# Fitting a nanobody to an AraC-family regulator

The target is an AraC-family transcriptional regulator from Haliscomenobacter, possibly a single domain of it.

Target sequence: MEHLFSLRQTQLEHKSGRPQTDPQLVFEHIKSYFAERLQEKITLDELCKHFNCDKFKLLRQFKQHTGLSPINYLISLRIEEAKKLMYSNLPLVQIALESGFYDQSHFSNYFLKFVGLTPQVYRKSCLK

Starting nanobody (VHH): EVQLVESGGGLVQAGGSLRLSCVASGISSRESAMAWYRQPPGNERDWVATIGSYSTAYADSVKGRFTVSRDNAKNTLYLQMNSLEPEDTATYYCWDSKRKIWGQGTLVTVSS

Structure prediction before any mutation:
């Protein structure tokens, strides 16, 4: 909490002198940023530019707060979206692209890593 | 708020080509995964092709003949259809997967 506040506090205090930042609100802004951009290319450099923060501090502080790196957190959101899409009849390759993955292989590798099952097995076994 | 309008459909002879367009109005500059579907007469709507941020994907029936692309500056999705067959006859729809909206469709008729 305090390190997320430090990241944002340093940048915002230079600007207006008004206390602007609730640390929980800054973290929620980062989560919203990812949630609104699941299908987009997001690099760590772009994230740091948007939130006006140091890359290494962001990596460390975000992992402390969430247990995941920023990019792995984004991947976790994409996996949850893919699980929702699996209730449809969409081909797995289309689910991969709609969830923001590079291709079907990239999707399958991360799905197995995060869920413990391949997408094919998950759809067949867990959604009956 | 956001509308998708397809165009470029028409009557074409087998072996011919058409280029479909889908213009999005009111869309922000942010990309979304977009797709083409088609509905043959008397049949269900079938997936044709998808373009995501990194790559494209195609249904087996159109691979090598159709190419999906887009021009983000014009908010326009394209489907280049080559080597058309009578089985490609359908109403073609574009789909914005982020916003969950369909276009109105454009009819493609491929004659023998």
């Amino acid at each position: 909490m305090e390190h997320l506040f430090s990241l944002r506090q340093t940048q915002l205090e230079h600007k207006s002198g008004r206390p602007q930042t609730d640390p929980q609100l800054v973290f929620e802004h980062i989560k919203s940023y990812f949630a609104e951009r699941l299908q987009e290319k997001i690099t760590l450099d772009e994230l740091c530019k948007h939130f006006n923060c140091d890359k290494f501090k962001l990596l460390r502080q975000f992992k402390q707060h969430t247990g995941l790196s920023p990019i792995n957190y984004l991947i976790s959101l994409r996996i949850e979206e893919a699980k929702k899409l699996m209730y449809s009849n969409l081909p797995l390759v289309q689910i991969a692209l709609e969830s923001g993955f590079y291709d079907q292989s990239h999707f399958s590798n991360y799905f197995l890593k995060f869920v413990g099952l391949t997408p094919q097995v998950y759809r067949k076994s867990c959604l009956k | 708020e956001v509308q998708l309008v397809e165009s470029g459909g028409g009557l074409v002879q087998a072996g011919g080509s058409l280029r479909l367009s889908c213009v999005a109005s009111g869309i922000s500059s942010r990309e979304s995964a977009m797709a083409w579907y088609r509905q043959p007469p008397g049949n269900e709507r079938d997936w044709v092709a998808t373009i995501g941020s990194y790559s494209t994907a195609y249904a087996d029936s159109v691979k090598g003949r159709f190419t999906v692309s887009r021009d983000n500056a014009k908010n326009t999705l394209y489907l280049q259809m080559n080597s058309l067959e009578p089985e490609d006859t359908a109403t073609y729809y574009c789909w914005d997967s982020k916003r969950k909206i369909w276009g109105q469709g454009t009819l493609v008729t491929v004659s023998s």

The site spans helices and loops, including a polar stretch from target E36 to K41 and a more hydrophobic one from L90 to Y102. Numbering runs sequentially along each chain, without an antibody scheme, and all mutations are in the binder. Every structure and every verdict on binding comes from computation, not measurement.

## 1. A33G

Q: In CDR1, A33 hydrogen-bonds through its backbone to target Q39 and rests against E98. Can glycine replace it?

A: Predicted affinity decreases sharply, and no reliable pose emerges. The methyl group may support packing or loop shape here.

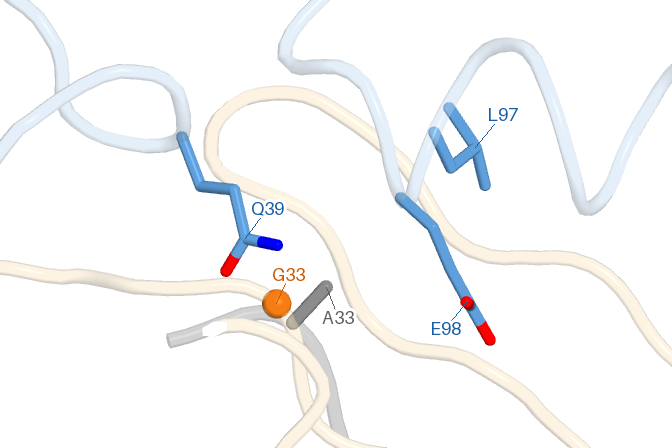
A33G beside target Q39, L97 and E98, with the old side chain gray, the new orange and target residues blue. These views use one predicted model apiece and draw its polar contacts as dashes; only those that persist from model to model count as bonds in the text.

## 2. G52N and S53P

Q: In CDR2, G52 grazes target L97, while S53 contacts target K41 and hydrogen-bonds to the Q39 backbone. What do asparagine and proline do?

A: The pair is predicted to be beneficial and becomes the running best. N52 lies against target L97 and hydrogen-bonds to the L97 and F101 backbones. P53 keeps only the K41 contact, and binder T50 and W95 gain hydrogen bonds to target Q94 and E98, respectively. The amide may anchor a loop that proline stiffens, though their contributions cannot be separated here.

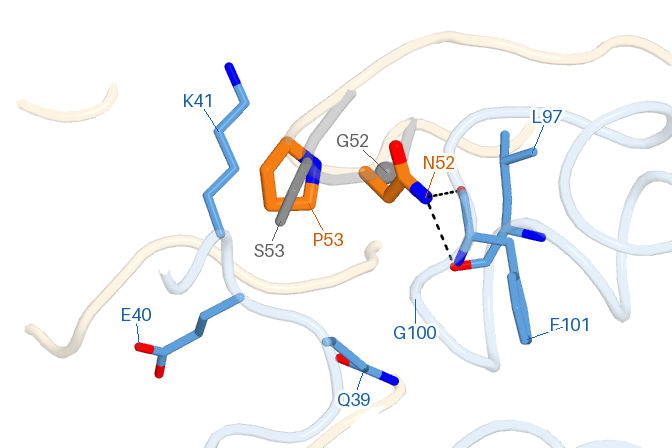
G52N and S53P near target Q39, K41, L97 and F101.

## 3. S55A

Q: Binder S55 hydrogen-bonds to the backbone of target Y102. Does removing its hydroxyl matter?

A: The mutation is predicted to be neutral and is not kept. A55 only brushes target L97 and Y102, so the bond seems dispensable here.

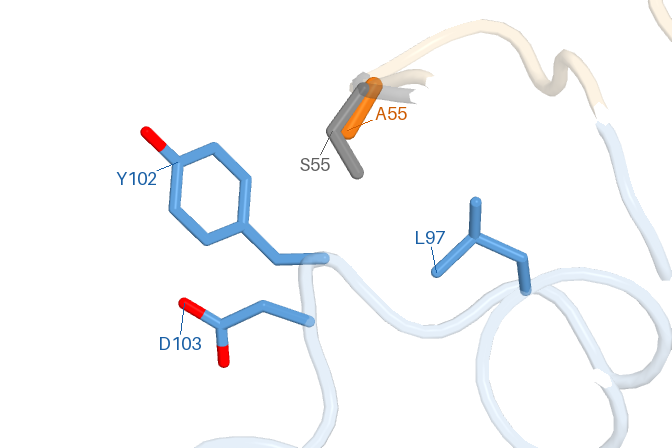
S55A beside target L97, Y102 and D103.

## 4. T50L and N52I

Q: Binder T50 touches target L97 and hydrogen-bonds to Q94, while N52 bonds to the target backbone. How do two hydrophobic replacements fare?

A: By the model, this mutant is far less likely to bind, and its placement is uncertain. Neither side chain can hydrogen-bond, which may leave polar target groups unsatisfied.

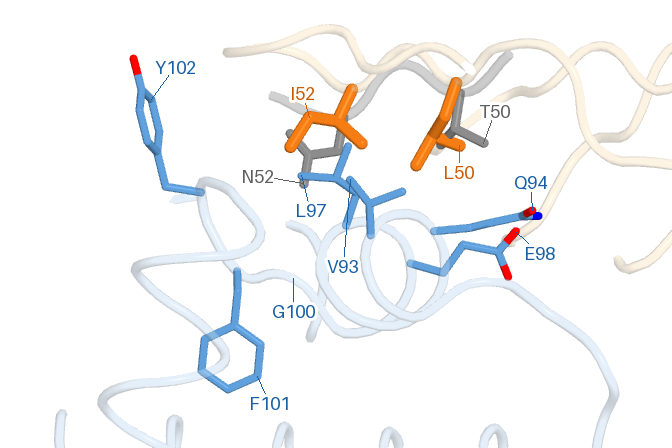
T50L and N52I near target Q94, L97 and F101.

## 5. A33G

Q: With N52 and P53 present, binder A33 retains its backbone bond to target Q39. What does glycine do in this setting?

A: Predicted affinity increases, and A33G joins the running best. G33 scarcely reaches Q39. Binder P53 gains contact with target E40, and W95 with target E98, while binder S97 and K98 lose earlier interactions. Alanine had already stopped packing against E98, so perhaps removing its methyl now lets the neighbours settle at little cost.

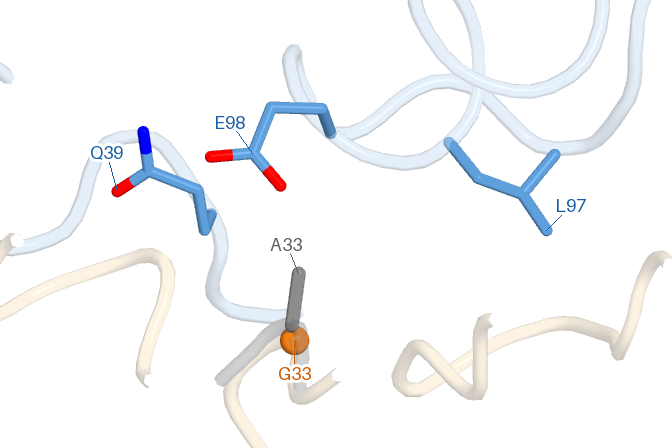
A33G near target Q39, L97 and E98.

## 6. N52G and S97A

Q: Binder N52 bonds to the target backbone, and S97 in CDR3 touches target Q39 and hydrogen-bonds to E98. What if both are trimmed?

A: The change is predicted to be strongly deleterious, leaving no dependable pose. Lost hydrogen bonds at either position could be responsible.

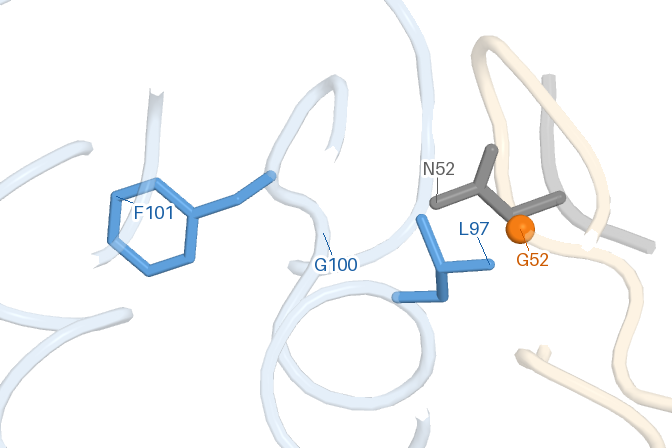
N52G beside target L97, G100 and F101.

## 7. Y54K

Q: Binder Y54 nestles against target K41, F101 and Y102. Can lysine take its place?

A: Binding becomes much less likely, by the model, with no convincing pose. Lysine probably sacrifices aromatic packing while bringing positive charge toward K41.

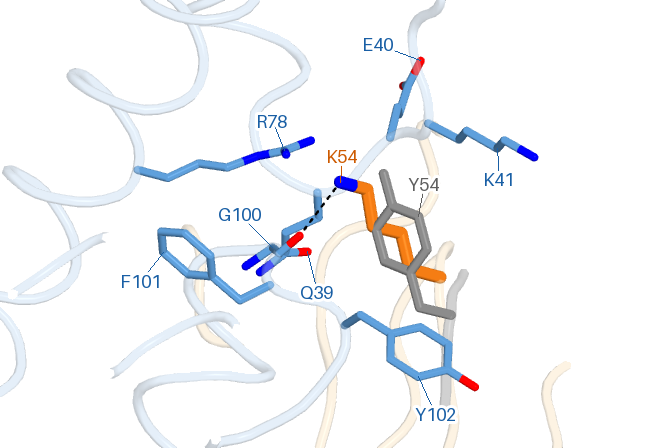
Y54K among target K41, F101 and Y102.

## 8. N52D

Q: Binder N52 hydrogen-bonds to the backbones of target L97 and F101. Will similarly shaped aspartate serve?

A: Predicted affinity decreases steeply. The pose shifts, with D52 meeting target V93 and D103 and bonding to the Q104 backbone. Aspartate is charged and lacks the amide's hydrogen-bond donor, which the earlier arrangement probably needs.

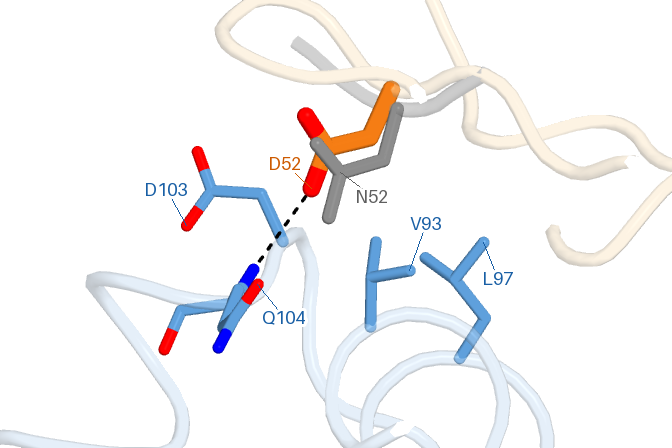
N52D near target V93, D103 and Q104, with the old binder laid onto the new pose.

## 9. S32N and N52E

Q: Binder S32 rests on target Q39, and N52 links target L97 and F101. What comes of longer side chains at both?

A: This mutant is far less likely to bind, by the model. The binder shifts, N32 has no lasting contact, and E52 sits against target V93 and the like-charged D103. Repulsion and the missing amide plausibly contribute, although S32N may too.

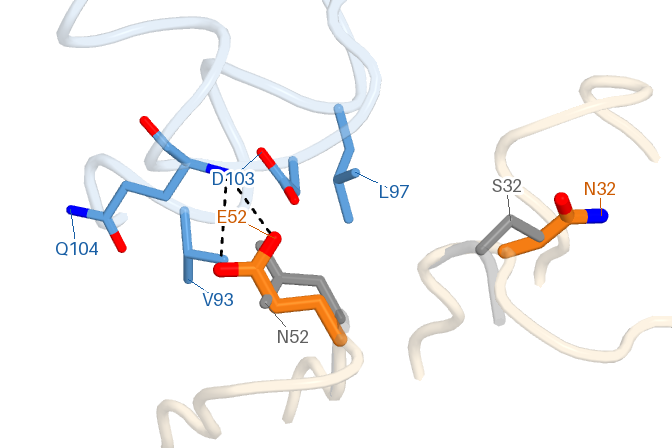
N52E and S32N with target V93, L97 and D103, the old binder overlaid on the new pose.

## 10. S97N

Q: Binder S97 touches target Q39 and hydrogen-bonds to E98. How does a larger polar residue compare?

A: It is predicted to be strongly deleterious. N97 touches both residues and bonds to the E98 backbone, but binder W95 loses its packing against E98, and R30 leaves target E40. The added bulk may displace its neighbours.

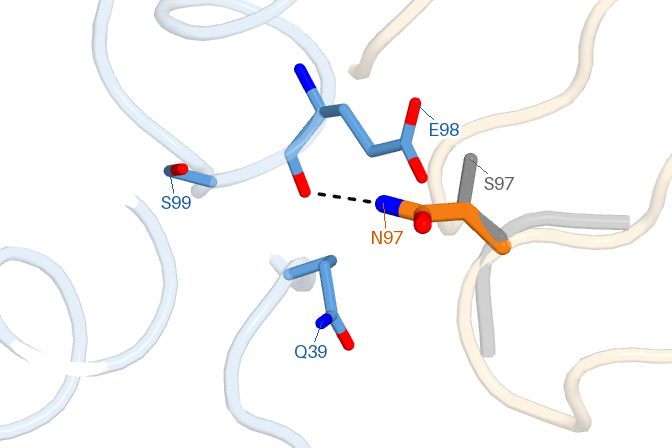
S97N beside target Q39, E98 and S99.

## 11. N52V

Q: Besides bonding to the target backbone, binder N52 leans on hydrophobic target L97. Does valine suit this spot?

A: Predicted affinity falls greatly, and no trustworthy pose is found. Hydrophobic contact apparently cannot replace the amide's bonds.

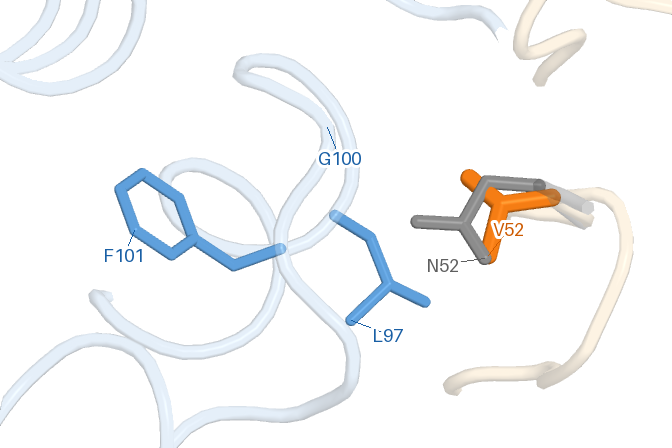
N52V laid onto the earlier pose, beside target L97, G100 and F101.

## 12. S32G and S97Q

Q: Both binder serines touch target Q39, and S97 also bonds to target E98. What if one shrinks and the other grows?

A: The model rates binding as less likely. G32 skims target Q39 and E40, and Q97 contacts E98 without the bond. Binder E31 replaces R30 and P53 against E40, while W95 loses its E98 packing. Crowding at position 97 is again a possible cause.

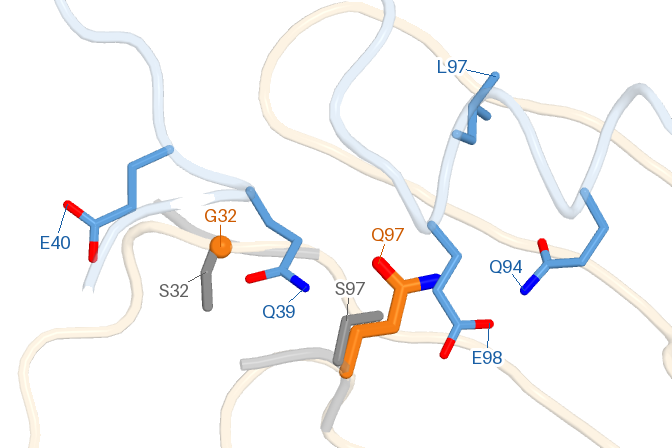
S32G and S97Q near target Q39, E40 and E98.

## 13. P53S and Y54R

Q: Binder P53 lies against target E40 and K41, and Y54 against target K41, F101 and Y102. How do serine and arginine compare?

A: Predicted affinity decreases markedly. S53 makes no stable contact, and R54 touches Y102 but sits near the positive K41. Binder N52 also loses its bond to target L97. Repulsion and a looser loop may both contribute.

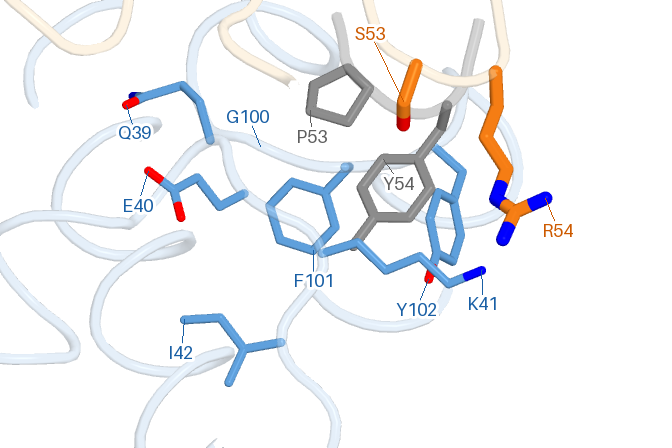
P53S and Y54R near target E40, K41, F101 and Y102.

## 14. S55R

Q: Binder S55 bonds to the backbone of target Y102, next to acidic D103. What does arginine bring?

A: The prediction is strongly deleterious. R55 touches target L97 and forms a salt bridge with D103, but binder N52 loses its bond to target F101, and P53 and A57 lose packing contacts. Accommodating arginine seems to disturb CDR2 more than the bridge repays.

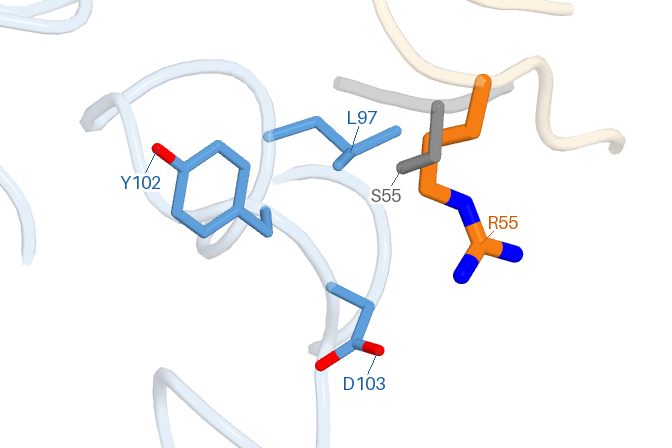
S55R beside target L97, Y102 and D103.

## 15. R30Q and S55A

Q: Binder R30 rests against target E40, and S55 bonds to target Y102. What happens when both change?

A: By the model, binding is much less likely. Both new residues make only glancing contacts. S55A alone was neutral, which points toward losing arginine's charge near E40, but that comparison preceded A33G.

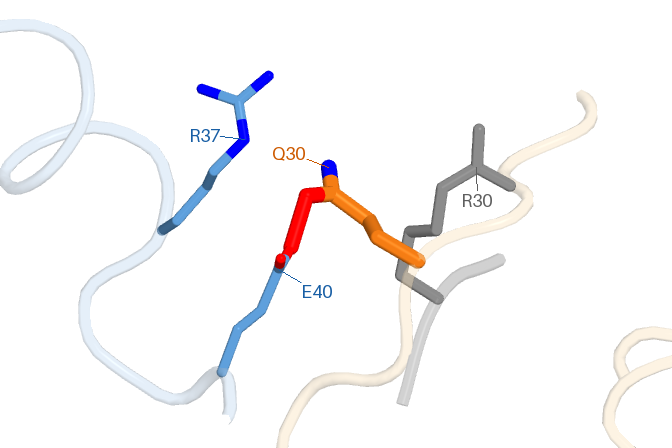
R30Q beside target R37 and E40.

## 16. E31Y and T56D

Q: Binder E31 lightly touches target Q39, E40 and K41, and T56 grazes target L97. What do tyrosine and aspartate change?

A: Predicted affinity holds about level, and the running best stays. Y31 settles against E40 as binder R30 leaves it, and D56 remains peripheral. One contact may offset the other.

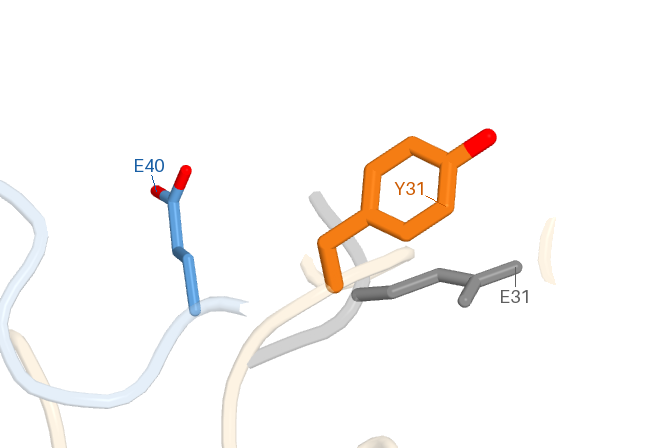
E31Y beside target E40.

## 17. P53Q and K98H

Q: Binder P53 contacts target E40 and K41, and binder K98 forms a salt bridge with E40. Can glutamine and histidine substitute?

A: Together they are predicted to be highly deleterious. Q53 keeps both contacts, H98 trades the bridge for packing and a backbone bond at target E36, and binder W95 loses packing against target E98. The lost charge pair or proline's lost rigidity could explain this.

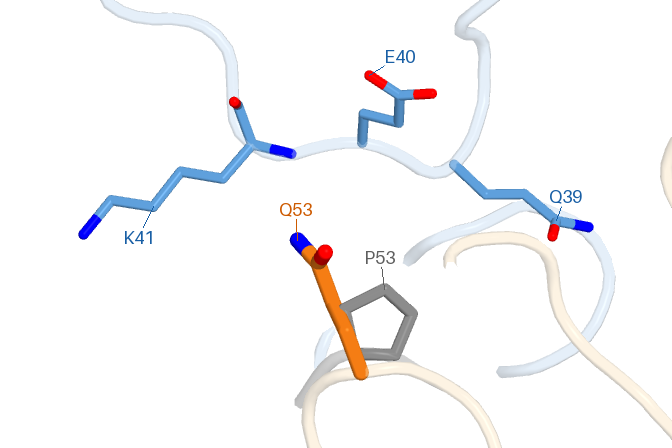
P53Q beside target Q39, E40 and K41.

## What this target wants

The best design carries A33G, G52N and S53P. It is predicted to bind better than the start, with a confidently modelled interface.

Final sequence: EVQLVESGGGLVQAGGSLRLSCVASGISSRESGMAWYRQPPGNERDWVATINPYSTAYADSVKGRFTVSRDNAKNTLYLQMNSLEPEDTATYYCWDSKRKIWGQGTLVTVSS

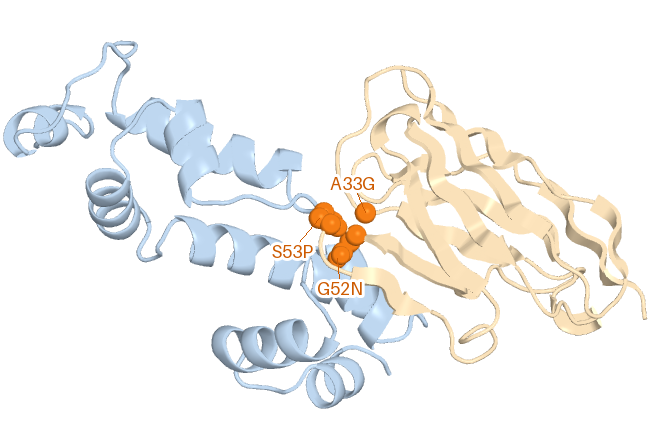
The final complex, with the target pale blue, the binder pale orange and side chains that differ from the start as orange spheres.

The predictions favor a CDR2 with asparagine at 52 bonding to the backbones of target L97 and F101, proline at 53, and an aromatic tyrosine at 54 against target K41, F101 and Y102. Glycine at 33 is favored only once N52 and P53 are present. Binder Y37, W47 and T50 all hydrogen-bond to target Q94, though none is tested alone.

Toward the target's acidic residues, the favored design places a small serine at 97 and W95 against target E98, R30 and K98 at target E40, and K100 at target E81. Binder positions 31 and 56 appear tolerant, and 55 is best kept small.

The predictions argue against acidic or hydrophobic residues at 52, positive charge at 54 or 55, and larger side chains at 97.